Target, an Asp23/Gls24 family envelope stress response protein from Amycolatopsis (possibly one domain of it): MTTVAPRAVRRIAARAAREVGGVDGAVTAEATVDGEVTTLDIRLPVTYPAPIAATAERVRVHLRERAADLTGLRVERVDITIAGGAR
Binder, the starting nanobody (VHH): DVQLVESGGGLVQAGGSLGLSCAASGTIFNIISMGWYRQAPGKQREMVATSGPGNLNIYADSAKGRFTISRDNAKNTVYLQMNSLKPEDTAVYYCNYEAKVGPGLTEDYWGQGTQVTVSS

Predicted complex (target, then binder):
Amino acid sequence: MTTVAPRAVRRIAARAAREVGGVDGAVTAEATVDGEVTTLDIRLPVTYPAPIAATAERVRVHLRERAADLTGLRVERVDITIAGGAR
Amino acid sequence: DVQLVESGGGLVQAGGSLGLSCAASGTIFNIISMGWYRQAPGKQREMVATSGPGNLNIYADSAKGRFTISRDNAKNTVYLQMNSLKPEDTAVYYCNYEAKVGPGLTEDYWGQGTQVTVSS
Repeated sequence: MTTVAPRAVRRIAARAAREVGGVDGAVTAEATVDGEVTTLDIRLPVTYPAPIAATAERVRVHLRERAADLTGLRVERVDITIAGGAR
Repeated sequence: DVQLVESGGGLVQAGGSLGLSCAASGTIFNIISMGWYRQAPGKQREMVATSGPGNLNIYADSAKGRFTISRDNAKNTVYLQMNSLKPEDTAVYYCNYEAKVGPGLTEDYWGQGTQVTVSS
């Protein structure tokens, strides 16, 4: 059984999040991998005037697709912390 | 007549923990988001954490690493576990459910709030 390293998943997640419109700046990602599933913890810099909730949802969808495509893992949960104040 | 009921608030020492819960007294159909907001005296209400579709959790920076949101969809209940509490967390905490009521239309349900007081 091939195990995907959390460090590899973290790099994929950070890169994928930066590909989403409204995300500008450094993305910090952490990942846990348990069998075929992963949980992602993302600090997301959302650039005004992008809507925070909509941008976060686009990130979640994109991360799910990229993780499945590149690693075969299923994203179980995405925890997003909004960087620079969540107003 | 559906009401959201918060519980778990109270007085706690700095560094302590509290768990909040919120349940509806009746049926709310098509819930898409459950979350927690707080309002301190003299301040505007602010988002603390929300749990949305696809198991997406969004946290304010002030909550990072200390608070955990979770939900039980079968019971339409949302929880907020608050650890490492600070005096700055003192506020009235409100639960909020957002439900879809039509194409592109949502309705918000709010609880009455539960007081959280963190003493130094």

Numbering is sequential along each chain, not an antibody scheme. Whatever is said here about binding is a computed forecast, as are the structures; nothing has been measured, and whether any of these designs really binds is unknown.

The site combines a strand of the target, Arg77 to Ile82, with a neighboring helix that offers Ala56, Glu57 and Arg60. The nanobody meets it mostly through CDR2. Backbone hydrogen bonds join binder residues Asn55, Asn57 and Tyr59 to target residues Val78, Ile80 and Ile82, much as neighboring strands pair in a sheet. Binder Leu56 and Ile58 add nonpolar contacts: Leu56 reaches both helix and strand, and Ile58 packs against target Ala56 and Ile82. At the edges, binder Asp61 forms a salt bridge with target Arg43, and binder Lys64 lies against target Thr81. The starting design is the first running best.

## Variant 1: Asn57Thr

Asn57 sits in the middle of CDR2. Its backbone pairs with target Val78 and Ile80, and its side chain hydrogen-bonds to target Asp79. The replacement, threonine, is also polar but shorter.

Predicted affinity decreases greatly, and the starting design remains the running best. The model finds no reliable placement for the variant, so no new contacts can be read. Threonine may be too short to replace asparagine's bond to Asp79.

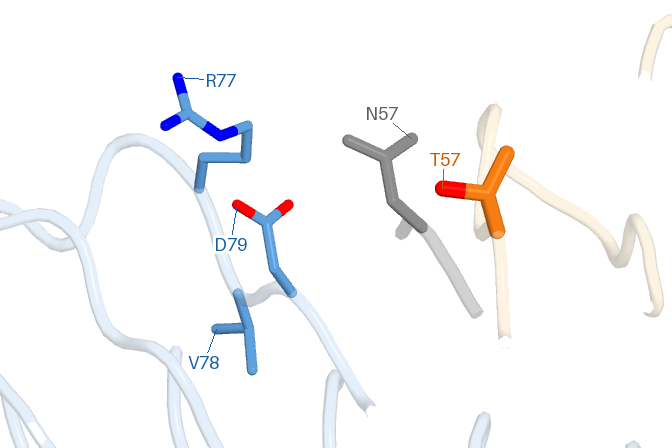
Asn57Thr near target Arg77, Val78 and Asp79, with the old side chain in gray, the new one in orange and the target's residues in blue. Here and below, any dashes link polar atoms that lie close in one sampled model; the discussion ignores those that don't recur across predictions.

## Variant 2: Asn55Leu + Leu56Val + Tyr59His

Three CDR2 residues change together. The Asn55 side chain hydrogen-bonds to the backbone of target Glu76 and rests on Arg77. Leu56 covers target Ala56, Glu57, Arg60, Val78 and Ile80. Tyr59 lies against target Asp79, while its backbone pairs with Ile80 and Ile82.

The running best stays in place: predicted affinity decreases greatly for this variant, whose pose is too uncertain to interpret. Leucine at 55 cannot form the side-chain hydrogen bond that asparagine made, which may contribute, but the three effects cannot be separated.

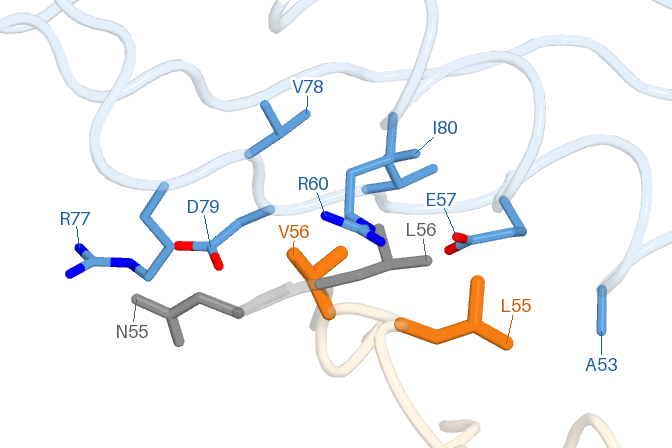
Asn55Leu and Leu56Val near target Glu57, Arg60, Arg77, Val78 and Ile80.

## Variant 3: Pro53Tyr + Tyr59Ile

Pro53, in CDR2, only grazes target Glu57 and Arg60. Tyr59 does more, with its ring against target Asp79 and its backbone paired with the strand. The replacements put an aromatic residue at 53 and remove one at 59.

With both in place, predicted affinity decreases greatly and the starting design is kept. No trustworthy interface emerges. Isoleucine lacks the aromatic ring and hydroxyl of Tyr59, a plausible part of the loss, though tyrosine at 53 could also be responsible.

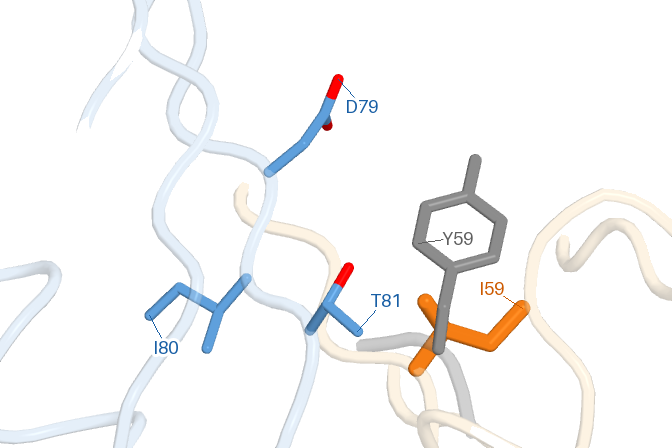
Tyr59Ile near target Asp79, Ile80 and Thr81.

## Variant 4: Leu56Gly

This single replacement removes the whole side chain of Leu56, the residue with the broadest nonpolar contact in the starting interface: target Ala56, Glu57, Arg60, Val78 and Ile80.

Predicted affinity decreases, plainly but less drastically than in the variants above. The starting design is still the running best, and the variant's pose is not dependable. Glycine has no side chain with which to cover those residues, which probably explains the drop in this setting.

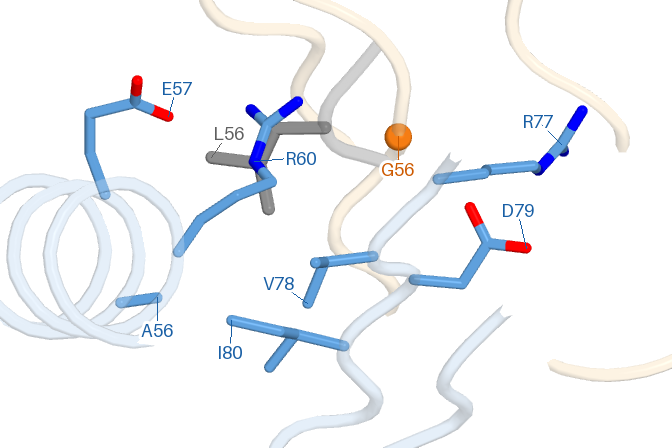
Leu56Gly near target Ala56, Glu57, Arg60, Val78 and Ile80.

## Variant 5: Asn55Gly + Asn57Thr

Here both CDR2 asparagines are replaced. Asn55 holds the backbone of target Glu76 through its side chain, and Asn57 holds target Asp79 in the same way. Both also pair with the strand through their backbones.

The result is a large decrease in predicted affinity, and the running best does not change. The model again commits to no clear pose. Glycine cannot supply a side-chain hydrogen bond at 55, but Asn57Thr alone already gives a large decrease, so the share due to Asn55Gly is unknown.

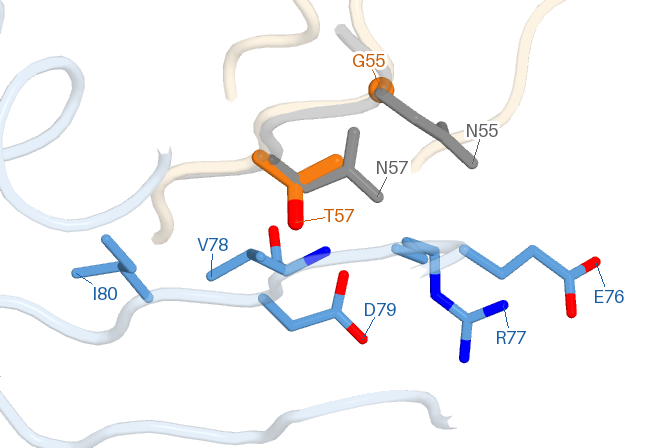
Asn55Gly and Asn57Thr, laid onto the earlier design's pose, near target Glu76, Arg77, Val78, Asp79 and Ile80.

## Variant 6: Asn55Gly + Leu56Ser

Glycine again replaces Asn55, with its side-chain bond to the backbone of target Glu76. Next to it, small, polar serine takes the place of Leu56 and its nonpolar contacts with helix and strand.

The starting design holds, because predicted affinity decreases greatly. The modelled complex is too uncertain to show what the new residues touch. Serine is smaller and more polar than leucine, so it probably covers this patch poorly; how much each replacement costs is not resolved.

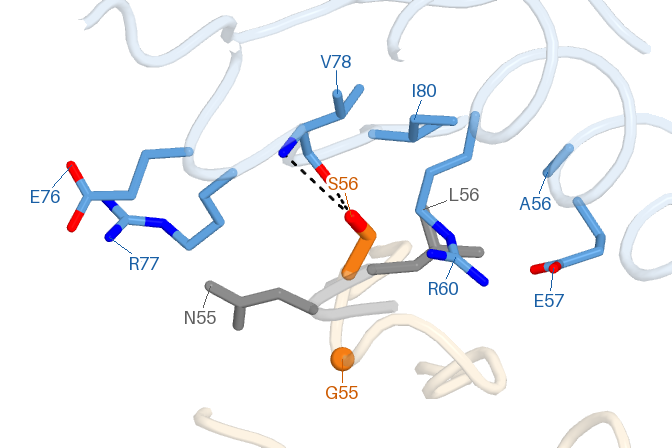
Asn55Gly and Leu56Ser near target Ala56, Glu57, Arg60, Glu76, Arg77, Val78 and Ile80.

## Variant 7: Asn55Leu + Ile58Thr + Tyr59Val

Asn55 and Tyr59 have the polar and strand-pairing roles already described. Ile58 sits between helix and strand, packed on target Ala56 and Ile82. Threonine makes position 58 more polar, while leucine and valine make the other two nonpolar.

Predicted affinity decreases greatly, leaving the running best as it is. There is no dependable pose to compare. Threonine's hydroxyl is a likely mismatch for the nonpolar surroundings of position 58, but the other two replacements may matter as much.

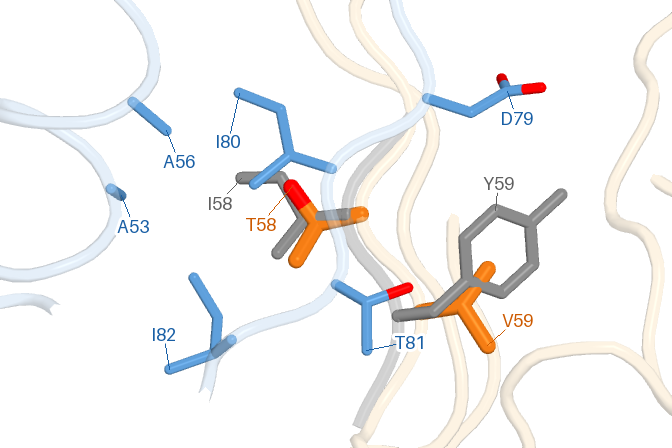
Ile58Thr and Tyr59Val, laid onto the earlier design's pose, near target Ala56, Asp79, Ile80 and Ile82.

## Variant 8: Gly52Leu + Pro53Val

These replacements lie at the start of CDR2, beside the target's helix. Gly52 has no steady contact with the target, and Pro53 only skims target Glu57 and Arg60. Both new side chains are nonpolar.

Predicted affinity increases, and this variant becomes the running best. Leu52 makes light contact with target Ala53 and Glu57. The backbones of Val53 and the unchanged Gly54 now hydrogen-bond to target Arg60, and Ile58 gains contact with Ala53. These added helix contacts probably help, though the pair was not split to show which replacement matters more.

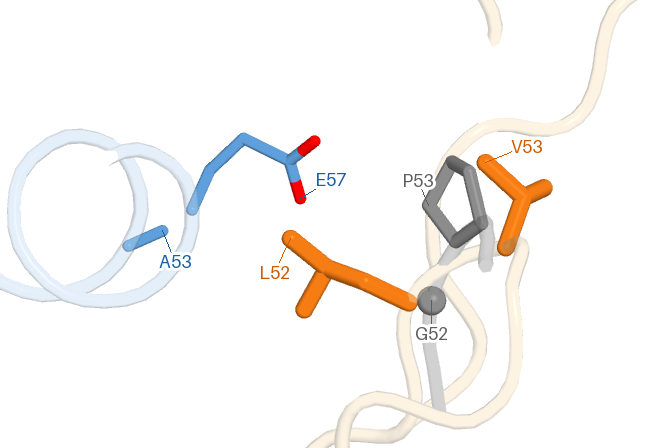
Gly52Leu and Pro53Val near target Ala53 and Glu57.

## Variant 9: Asn55Trp + Ile58Leu

Made on the new running best, this variant puts a large aromatic residue in place of Asn55, which still bonds to the backbone of target Glu76. It also exchanges Ile58, now packed on target Ala53, Ala56 and Ile82, for leucine, a nonpolar residue of equal size but different shape.

Predicted affinity decreases greatly, so the Leu52 and Val53 design is retained. The variant has no well-defined pose. Tryptophan's bulk may not fit where asparagine sat, but the contribution of Ile58Leu remains open.

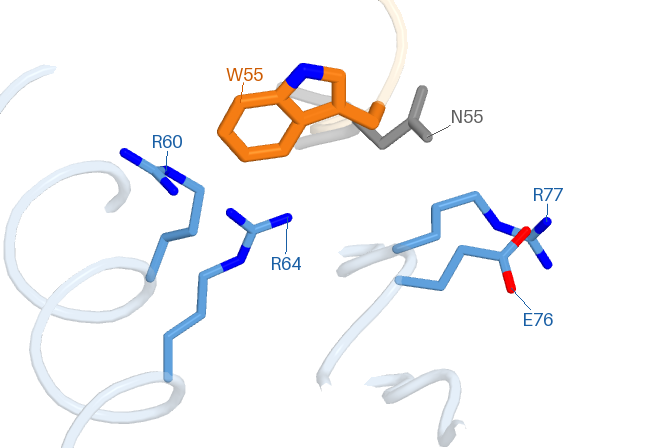
Asn55Trp near target Arg60, Arg64, Glu76 and Arg77.

## Variant 10: Gly54Arg + Asn55Asp + Leu56Tyr

Gly54 hydrogen-bonds through its backbone to target Arg60, Asn55 binds near Glu76 and Arg77, and Leu56 spans helix and strand. The replacements bring a positive charge, a negative charge and a larger aromatic side chain.

This combination fares much worse than the running best, which stays: predicted affinity decreases greatly, with no clear arrangement at the interface. Arginine at 54 would place a positive charge near the like charge of target Arg60, one possible cause among three changes.

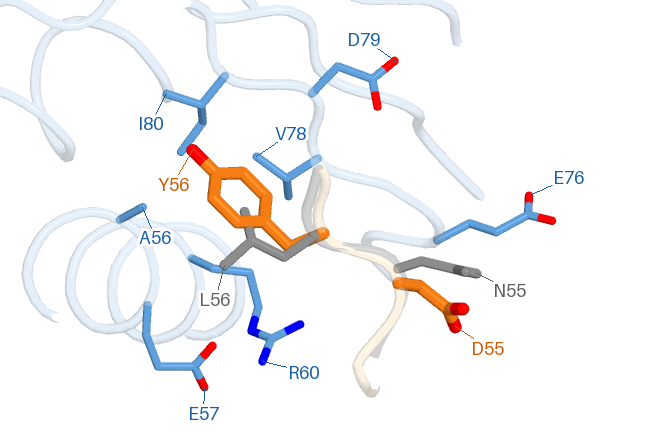
Asn55Asp and Leu56Tyr, laid onto the earlier design's pose, near target Ala56, Glu57, Arg60, Glu76, Val78 and Ile80.

## Variant 11: Gly54Arg + Asn57Val

Arginine again replaces Gly54, whose backbone bonds to target Arg60. Valine replaces Asn57, removing the polar side chain that bonds to target Asp79.

The running best survives this test too, as predicted affinity decreases greatly and the model offers no firm pose. Valine cannot make asparagine's side-chain hydrogen bond, which may account for part of the loss; Gly54Arg may account for the rest.

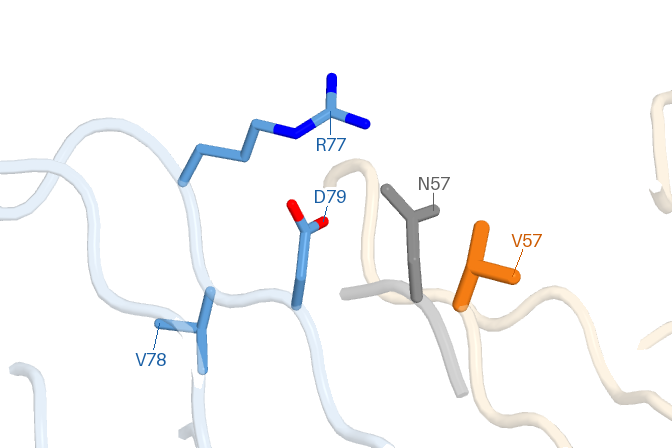
Asn57Val near target Arg77, Val78 and Asp79.

## Variant 12: Val53Glu + Asn55Gly + Val101Ala

Val53 hydrogen-bonds to target Arg60 through its backbone, and Asn55 bonds to the backbone of target Glu76 through its side chain. Val101, in CDR3, has no steady contact with the target.

Predicted affinity decreases greatly, and the running best is unchanged. No reliable contacts can be read for the new residues. Glutamate's charge could in principle attract Arg60, yet no benefit appears in this combination. Loss of the Asn55 side chain is a possible reason, but it is not isolated.

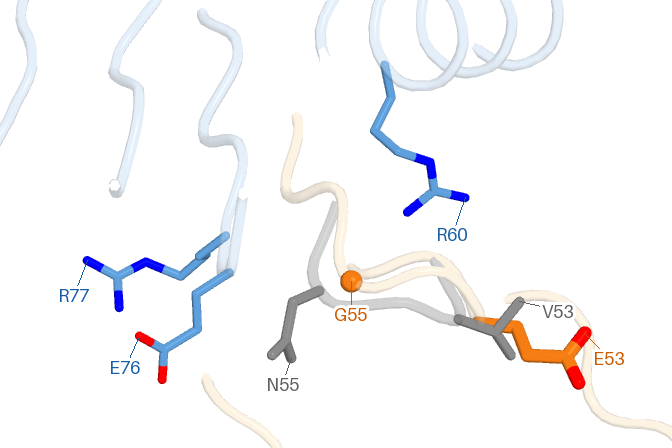
Val53Glu and Asn55Gly, laid onto the earlier design's pose, near target Arg60, Glu76 and Arg77.

## Variant 13: Leu56Gly + Ile58Val + Thr106Tyr

Leu56 still covers target Ala56, Glu57, Arg60, Val78 and Ile80, and Ile58 packs on Ala53, Ala56 and Ile82. Thr106, in CDR3, has no steady target contact. The replacements shrink two CDR2 side chains and add an aromatic one in CDR3.

Predicted affinity increases greatly, and this variant becomes the running best. The nanobody shifts on the target. Gly56 now just brushes Arg77, Val78 and Asp79, while Val58 packs on Ala56, Ile80 and Ile82. Tyr106 rests on Ala54, and the unchanged binder residues Ile32 and Met47 reach Glu57 and Ile52 plus Ile82, respectively. The shift also has costs: Val53 loses its bond to Arg60, and Asn57 loses its bonds to Val78 and Asp79. Tyr106's large aromatic surface probably helps, but the gain belongs to the combination. Leu56Gly alone lowers predicted affinity in the starting design.

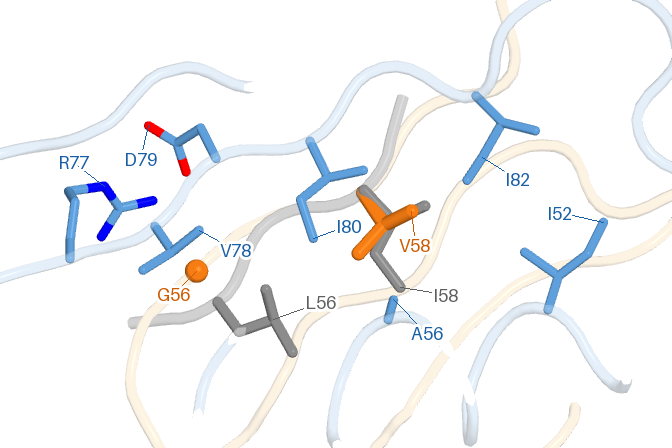
Leu56Gly and Ile58Val near target Ile52, Ala56, Val78, Ile80 and Ile82.

## Variant 14: Gly56Lys

Position 56 now holds glycine, lightly touching target Arg77, Val78 and Asp79. The replacement adds a long, positively charged side chain.

Predicted affinity decreases greatly, so glycine is kept in the running best. The modelled nanobody adopts a different pose, with Lys56 making only slight contact with target Ile80. A long side chain may not fit the previous arrangement, and its charge would be unfavorable near Arg77.

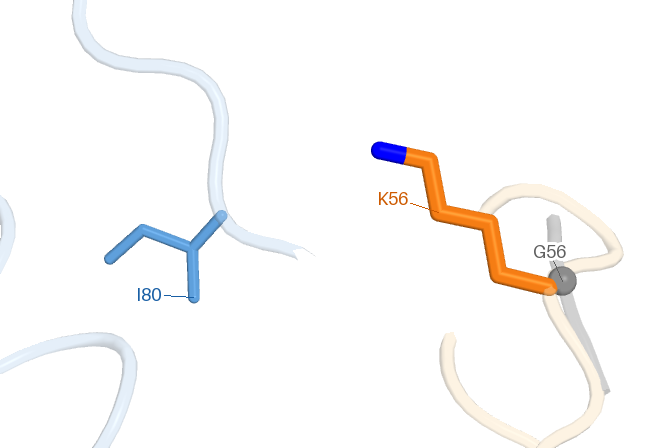
Gly56Lys near target Ile80, with the old binder laid onto the new pose.

## Variant 15: Gly56Arg

The same glycine is replaced by arginine, which is also long and positively charged. The contacts at stake are again the light ones with target Arg77, Val78 and Asp79.

Once more predicted affinity decreases greatly, and the running best keeps Gly56. This time no dependable pose appears at all. The same inference fits: added length and positive charge seem poorly suited to this spot beside Arg77.

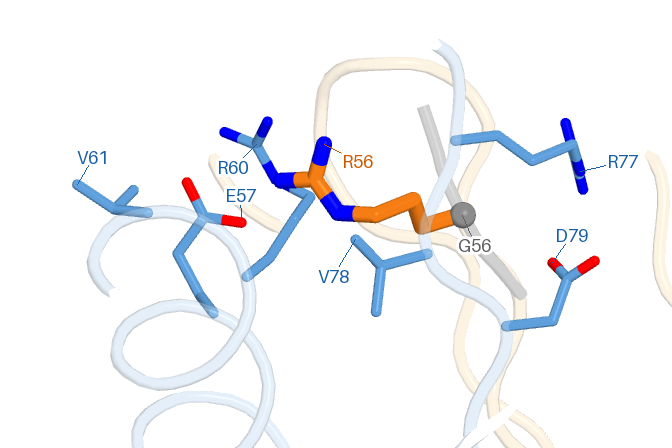
Gly56Arg, laid onto the earlier design's pose, near target Glu57, Arg60, Arg77, Val78 and Asp79.

## Variant 16: Glu98Leu

Glu98 lies in CDR3 and makes only faint contact with target Ala53 and Ala54. This single replacement exchanges its negative charge for a nonpolar side chain.

Predicted affinity increases, and the variant becomes the running best. Leu98 packs on target Pro51, Ala53 and Ala54, while Val58 gives up its contact with Ala56. Leucine probably suits this nonpolar patch better than charged glutamate does. Because nothing else changes, the gain can be assigned to this replacement.

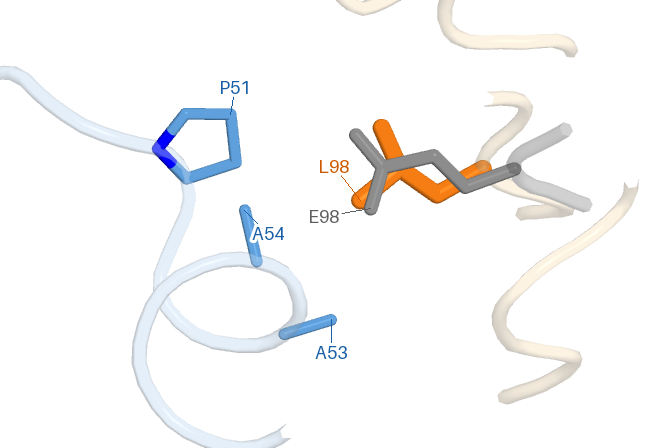
Glu98Leu near target Pro51, Ala53 and Ala54.

## Variant 17: Leu52Lys + Tyr106Ala

In the running best, Leu52 packs on target Ala56, Glu57 and Arg60, and Tyr106 packs on Pro51 and Ala54. The replacements put a positive charge in CDR2 and remove the aromatic ring in CDR3.

Predicted affinity decreases greatly, and the running best stands. The variant yields no reliable pose. Alanine is too small to replace tyrosine's broad contact, a likely factor, although Leu52Lys may be equally harmful.

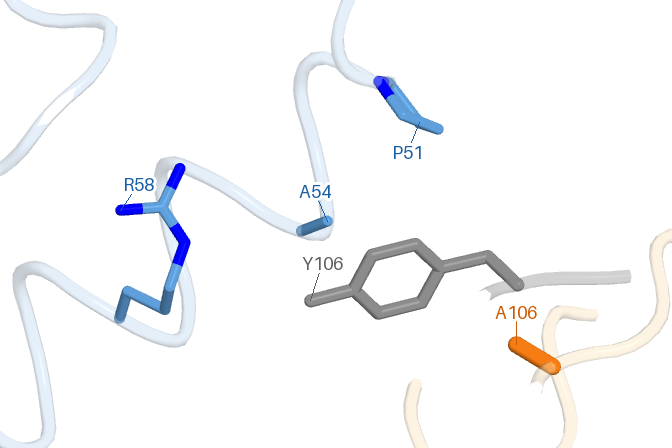
Tyr106Ala, laid onto the earlier design's pose, near target Pro51, Ala54 and Arg58.

## The overall best

The best design is variant 16, which carries Gly52Leu, Pro53Val, Leu56Gly, Ile58Val, Glu98Leu and Thr106Tyr. Its predicted affinity is far above that of the starting design, and its modelled interface is confident.

Final binder sequence: DVQLVESGGGLVQAGGSLGLSCAASGTIFNIISMGWYRQAPGKQREMVATSLVGNGNVYADSAKGRFTISRDNAKNTVYLQMNSLKPEDTAVYYCNYLAKVGPGLYEDYWGQGTQVTVSS

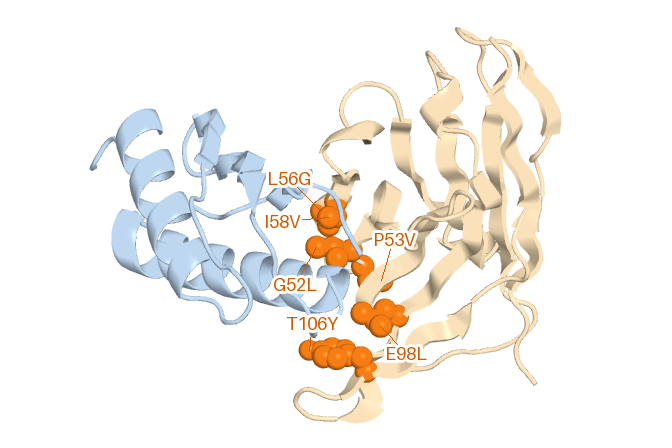
The whole final complex, with the target in pale blue, the binder in pale orange and the side chains that differ from the start shown as orange spheres.

## What this target wants from a binder

The predictions favor a CDR2 that pairs with the target's strand through its backbone, joined by nonpolar contacts from CDR2 and CDR3 on the nearby helix and the loop at Pro51.

At 55, they favor asparagine, whose side chain bonds to the backbone of Glu76 and, in the final design, also to Arg77. Leucine, glycine, tryptophan and aspartate all appear in much weaker variants, though always alongside other changes. Asn57 is also worth keeping: threonine alone is strongly unfavorable. Its side-chain bond to Asp79 is absent from the final interface, however, so that bond cannot be the whole explanation. Tyr59 pairs with Ile80 and Ile82 through its backbone; histidine, isoleucine and valine there occur only in losing combinations.

Position 56 depends on its surroundings. Leucine is better than glycine in the starting design, but glycine belongs to the improved, shifted pose, where lysine and arginine are each strongly unfavorable. Position 58 favors a branched nonpolar residue, isoleucine or valine, against Ile80 and Ile82; threonine and leucine fail only in company.

Facing the helix, Leu52 and Val53 improve the prediction as a pair, and Gly54 offers its backbone to Arg60. Arginine at 54 is best avoided, with the caution that it was never tested alone. In CDR3, leucine at 98 has the clearest support, while tyrosine at 106 is favored by its contacts with Pro51 and Ala54 but not proven by itself. Asp61, unchanged throughout, keeps its salt bridge with Arg43.